Shaping a nanobody against a CENP-V/GFA domain protein

A site that mixes greasy side chains with charged groups and exposed backbone poses a chemical problem: a binder must cover the nonpolar surface while compensating the polar groups for the water they lose. Here a 118-residue nanobody faces such a site on a CENP-V/GFA domain-containing protein from leotiomyceta fungi.

Target sequence: MSSGSCWCGNIKYEFDGDSKHVILCHCLTCQKISGATNTANIPVARDKLTVTSGSPKSHTEKHEDGFNLTKFFCGDCGTTLYKQADADMFATVSLVQAGTLDGPAKDKISQPSAELNVKVRQPWLAEVGAAAQKQGFV

Starting nanobody: QWQLVESGGGLVQAGGSLRLSCTASGFTFSDRVNGWYRQTAGNEREWVAFIYLRGTTEYADSVKGRFTISRDNAKNTVYLQMNSLKPEDTAVYYCATLRILEDFRLSWGQGTPVTVSS

Predicted structure:
Amino acid sequence: MSSGSCWCGNIKYEFDGDSKHVILCHCLTCQKISGATNTANIPVARDKLTVTSGSPKSHTEKHEDGFNLTKFFCGDCGTTLYKQADADMFATVSLVQAGTLDGPAKDKISQPSAELNVKVRQPWLAEVGAAAQKQGFV
Amino acid sequence: QWQLVESGGGLVQAGGSLRLSCTASGFTFSDRVNGWYRQTAGNEREWVAFIYLRGTTEYADSVKGRFTISRDNAKNTVYLQMNSLKPEDTAVYYCATLRILEDFRLSWGQGTPVTVSS
Repeated sequence: MSSGSCWCGNIKYEFDGDSKHVILCHCLTCQKISGATNTANIPVARDKLTVTSGSPKSHTEKHEDGFNLTKFFCGDCGTTLYKQADADMFATVSLVQAGTLDGPAKDKISQPSAELNVKVRQPWLAEVGAAAQKQGFV
Repeated sequence: QWQLVESGGGLVQAGGSLRLSCTASGFTFSDRVNGWYRQTAGNEREWVAFIYLRGTTEYADSVKGRFTISRDNAKNTVYLQMNSLKPEDTAVYYCATLRILEDFRLSWGQGTPVTVSS
């Protein structure tokens, strides 16, 4: 059982299983969502993620690749906790934002196994270790 | 232990058809992106087609309109129907799979050779 929360602590979530894959996504949408160079994502089956405290707000917008992406965030502090996409490959998962993990789950994060959308990676960033390098999502 | 096993390759005349199959054991295809790549001697594997979790398909430009990917979840099998074959389609064809809930890397079968004669 892994758990996480927003910056102010009002929203808490849990997910079943110990998936420790981190997937970095460099797409332009993830740059905007994070306010940084990428997002660090842990894919979790949607029926395995439970919000245990508070109620996230959501915002949906069309991704530059044409599918809809919804971020789920704290209305008080603004922290994005997870995202969901209607693109077929992501339709059954939530993309938990790795930086929002708490406690032992945070200590168990491994280095990223893949980097997505490296065609728009900021040029001052290097490849992360042995992570698979994907020009797009595959 | 898990495996991907391709079959259905062989020799065919230009303009002919072949149907490739890929069967998984030790895991299920339904939670993965599944596909086909091909490789000629001395070259890197070239993407051919994908079928996604809910059945959306995508094809390389060189095969659009001629090749069809499909999946039978009950048989844990992915197919590549190859029609209107050209000598340029001669290659070893590899089944590939990508598990979103694992490491986001491709796994491969052993390959099945296809030769298209003129």

All structures and effects described here are computed, not measured. Numbering runs sequentially along each chain, without an antibody scheme. Mutations are always in the binder and are made on the running best, initially the starting nanobody.

The first design is L53P/R105P. In CDR2, L53 lies against target M89 and hydrogen-bonds through its backbone to target D88; in CDR3, R105 meets target A130 and A132. Bearing these substitutions, the binder is predicted to bind far less strongly. No reliable pose emerges. Proline may distort a loop, but the two mutations cannot be separated here.

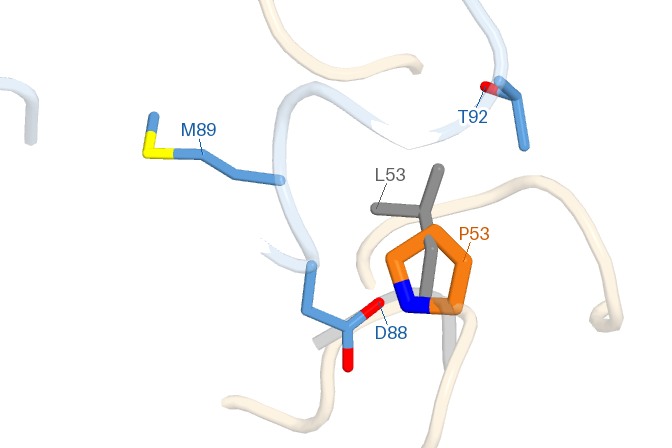
L53P near target D88, M89 and T92, with the old side chain gray, the new one orange and target residues blue. In every panel, a dashed line is a polar contact in that particular model; the description keeps to bonds found in a majority of the models.

F50V shrinks a CDR2 side chain that rests on target V138. Under F50V, predicted affinity goes down. The binder cannot be placed with confidence, but valine may be too short to replace the ring.

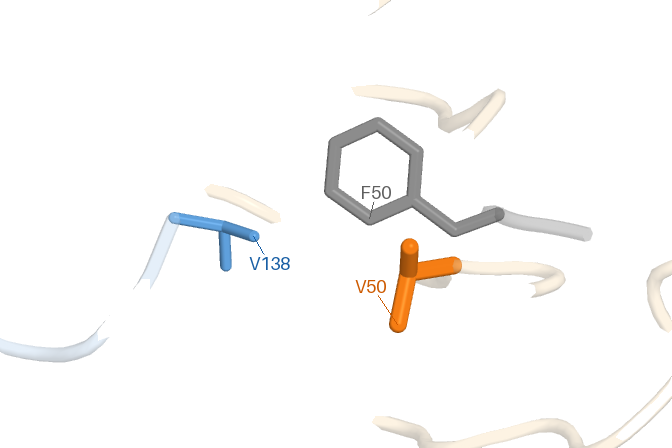
F50V beside target V138.

G55S/T56F alters CDR2 residues whose backbones both hydrogen-bond to target D88, as does the T56 hydroxyl. The computed result is a large loss relative to the running best. There is no dependable pose; plausibly the turn needs glycine's flexibility, or a ring fits poorly beside the carboxylate.

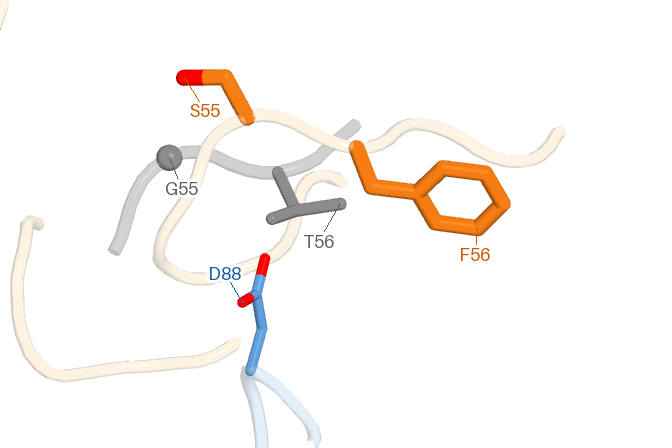
G55S/T56F beside target D88.

F104V removes a CDR3 ring nestled among target I23, M89, F90, A114 and L116. With valine, the binder is predicted to bind about as strongly, and the mutation is not kept. V104 retains target I23 and A114 and gains a backbone hydrogen bond to target K134. New contacts from binder I100 and L101 may help offset the lost packing.

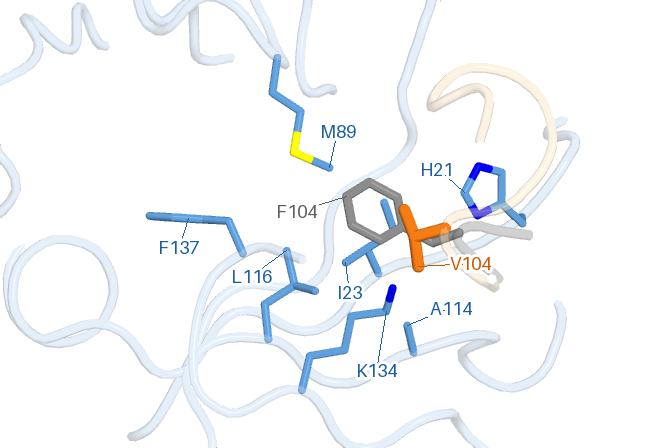
F104V among target I23, M89, A114, L116 and K134.

T56K/D103T/R105F changes the threonine bonded to target D88, a CDR3 aspartate touching target H21 and S113, and the arginine at target A130 and A132. Predicted affinity holds steady, so the starting nanobody stays. K56 keeps its backbone bond to target D88, the T103 backbone bonds to target H21, and F105 lies along target S113 and A130 to A132. Gains and losses may cancel.

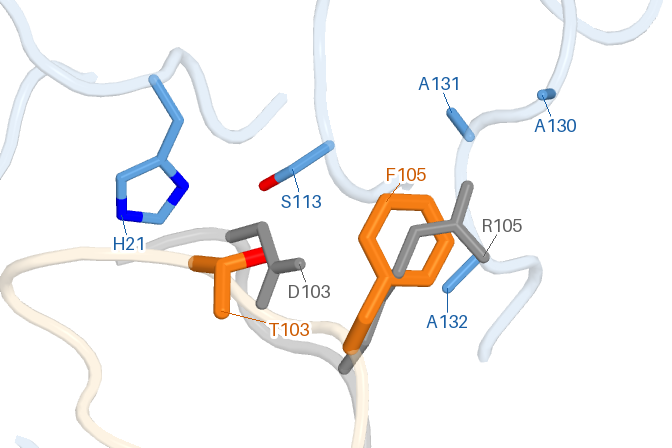
D103T/R105F near target H21, S113, A130, A131 and A132.

F104Y adds a hydroxyl to the ring lying against target I23, M89, F90, A114 and L116. The modelled result is a gain in binding, and this design becomes the running best. Y104 keeps most of that packing and hydrogen-bonds to the backbone of target F137, while the backbones of binder I100 and L101 bond to target H21. The hydroxyl probably anchors the ring and helps seat the loop.

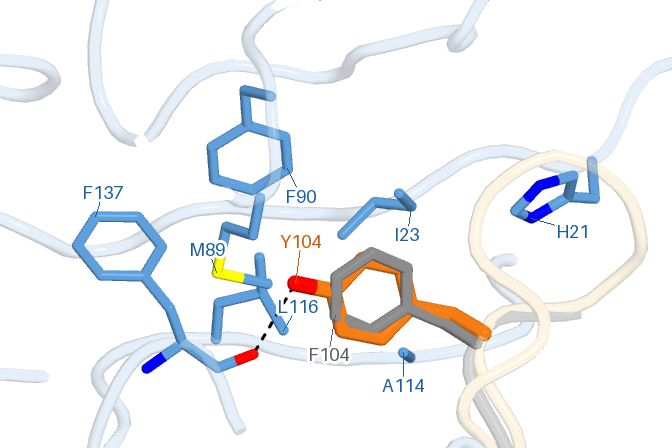
F104Y among target H21, I23, F90, A114, L116 and F137.

L53P/L106W changes the leucine at target D88 and M89, along with a CDR3 leucine that grazes target K134. Bearing both, the binder is predicted to bind more strongly, and both carry forward. P53 gives up the backbone hydrogen bond but sits against target D88 and M89, and W106 brushes target K134 and V138. Neither can be credited alone, though tolerance of P53 here points to R105P as the likelier cause of the earlier loss.

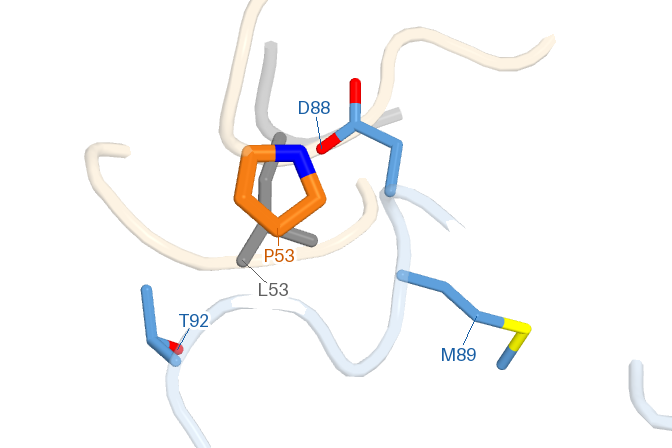
L53P near target D88, M89 and T92.

I100Q/L101H makes two CDR3 residues more polar: I100 touches target M89 and bonds through its backbone to target H21, and L101 covers target P43 and V44. Under this pair, computed affinity falls. Q100 bonds to the target M89 backbone instead, and H101 shifts to target V93. This nonpolar patch probably repays polar side chains poorly for shedding water.

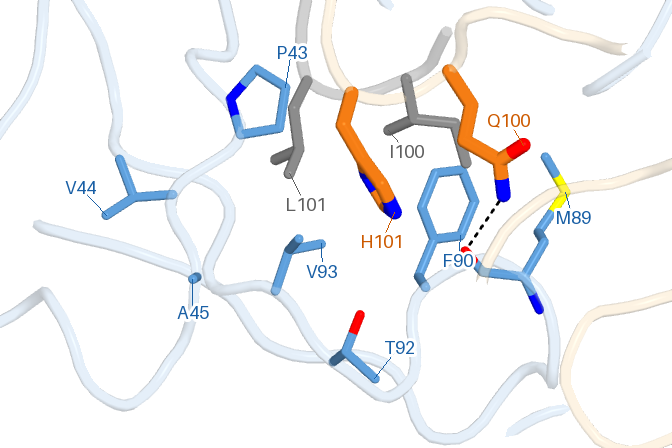
I100Q/L101H near target P43, V44, M89 and V93.

F50Y/R54S/Y104V alters the ring on target V138, a CDR2 arginine against target D88 and A91, and the tyrosine bonded to target F137. The prediction is a large loss of binding. Y50 still meets target V138 and S54 bonds to target D88, but V104 no longer reaches target F90, L116 or F137. Since valine earlier only matched phenylalanine, losing tyrosine likely contributes.

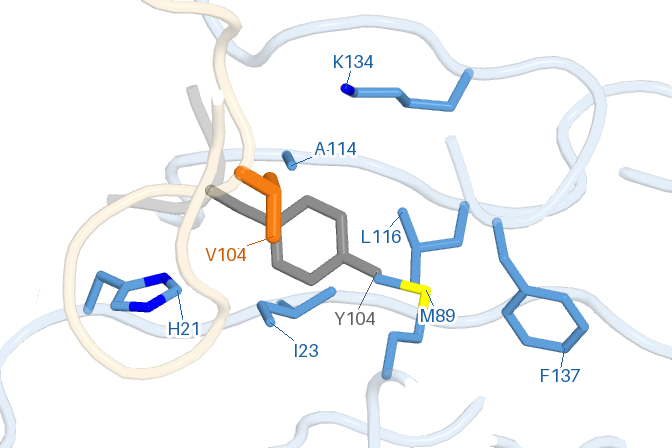
Y104V among target I23, A114, L116, K134 and F137.

E58K/R99S/I100V changes E58 in CDR2 and R99 in CDR3, neither in steady contact with the target, and trims the isoleucine at target H21 and M89. This binder is expected to bind more strongly and becomes the running best. V100 keeps those partners and adds target P43, F90 and V93. Valine may fit more snugly, although K58 and S99, still without lasting contacts, could act indirectly.

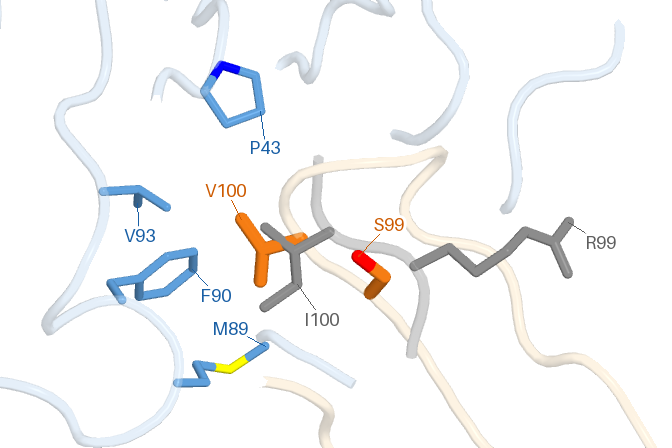
R99S/I100V with target P43, M89, F90 and V93.

E102I replaces a CDR3 glutamate that forms a salt bridge with target K20. Modelled affinity stays about level, and glutamate is retained. I102 only skims target H21, suggesting that the bridge adds little, as is common for charge pairs near water.

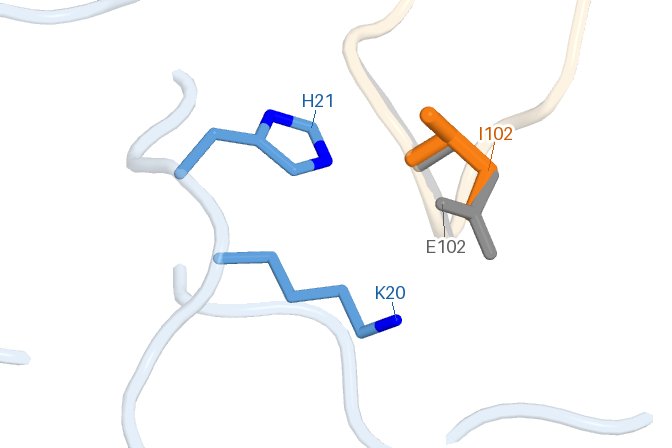
E102I near target K20 and H21.

Y52R/L101I changes a CDR2 ring on target D88 and M89 and the leucine on target P43, V44 and V93. The result is a predicted loss relative to the running best. R52 keeps only target D88, while I101 trades target P43 and V44 for A45. Poorer nonpolar packing at either position could be responsible.

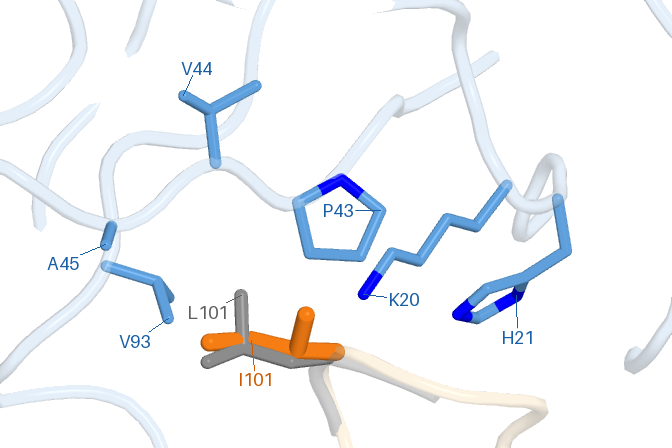
L101I near target H21, P43, V44, A45 and V93.

W106Q replaces the tryptophan lightly touching target K134 and V138. With glutamine, the binder is predicted to bind less strongly. Q106 gains a hydrogen bond to target K134, yet binder P53 and V100 lose packing. Tryptophan's bulk may support the binding arrangement in a way its own slight contacts do not explain.

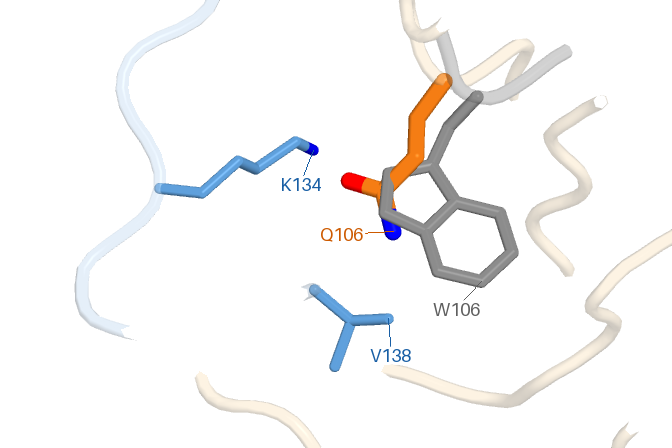
W106Q near target K134 and V138.

R32Y/T56S/W106I changes a CDR1 arginine with no stable target partner, the threonine on target D88, and the same tryptophan. Under these mutations, predicted affinity drops sharply. Y32 makes no steady contact, S56 keeps its hydrogen bonds to target D88 but loses the packing, and I106 grazes target K134. Binder P53 again loses its packing, consistent with a supporting role for W106, though the other mutations may contribute.

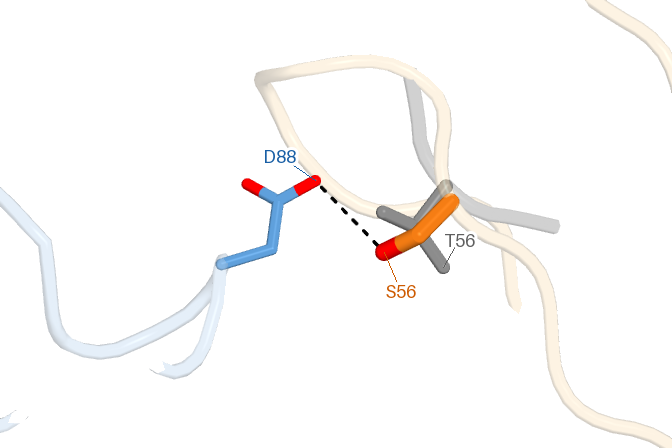
T56S beside target D88.

P53A/V100I/Y104F alters the proline on target D88 and M89, the valine in the patch around target V93, and the tyrosine bonded to target F137. Computed binding falls far below the running best. A53 keeps only a backbone bond to target D88, I100 misses target V93, and F104 loses target F90 and the F137 hydrogen bond. The missing hydroxyl probably matters, given its earlier effect alone.

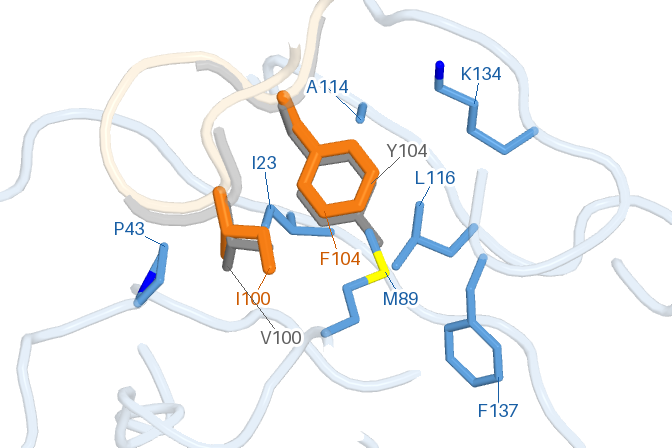
V100I/Y104F among target I23, P43, M89, A114, L116 and F137.

E102S puts a small polar residue in place of the glutamate paired with target K20. The binder's predicted strength is essentially unchanged, and the running best stands. S102 bonds through its backbone to target H21, and the salt bridge again appears dispensable.

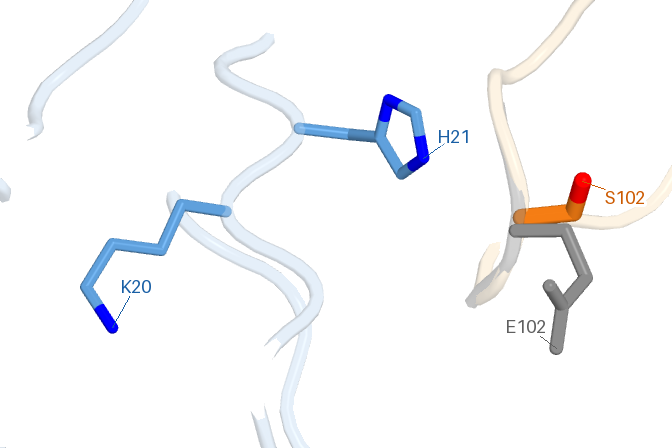
E102S near target K20 and H21.

The best design overall carries L53P/E58K/R99S/I100V/F104Y/L106W. It is predicted to bind far more strongly than the starting nanobody, with a confidently modelled interface.

Its sequence: QWQLVESGGGLVQAGGSLRLSCTASGFTFSDRVNGWYRQTAGNEREWVAFIYPRGTTKYADSVKGRFTISRDNAKNTVYLQMNSLKPEDTAVYYCATLSVLEDYRWSWGQGTPVTVSS

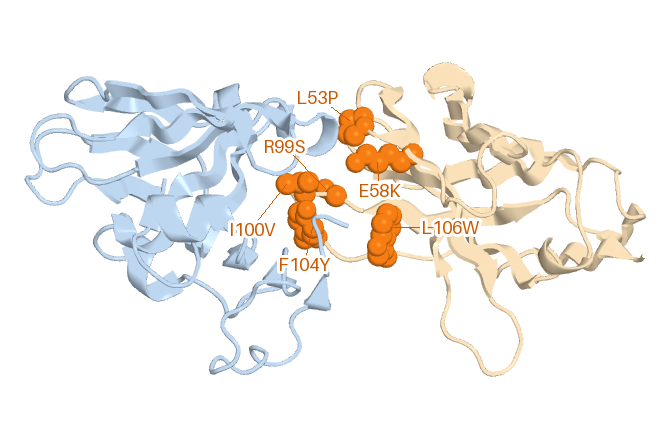
The whole final complex, with the target pale blue, the binder pale orange and side chains that differ from the start as orange spheres.

The predictions favor a binder that grips this target mainly with two loops. In CDR2, positions 52 to 56 wrap target D88 and M89, with a ring at 52, proline accepted at 53, and R54, G55 and T56 supplying hydrogen bonds; nearby, F50 covers target V138. In CDR3, they favor aliphatic V100 and L101 on the patch around target P43 and V93, with their backbones bonded to target H21. The clearest single gain is tyrosine at 104, which combines broad packing with a bond to the target F137 backbone. Tryptophan is preferred at 106 despite its light contact, while 102 accepts charged, polar or nonpolar side chains.

The predictions argue against shrinking F50 or replacing W106. Less certainly, because these mutations came in combinations, they also disfavor polar residues at 100 and 101, arginine at 52, added bulk across 55 and 56 together, and proline at 105.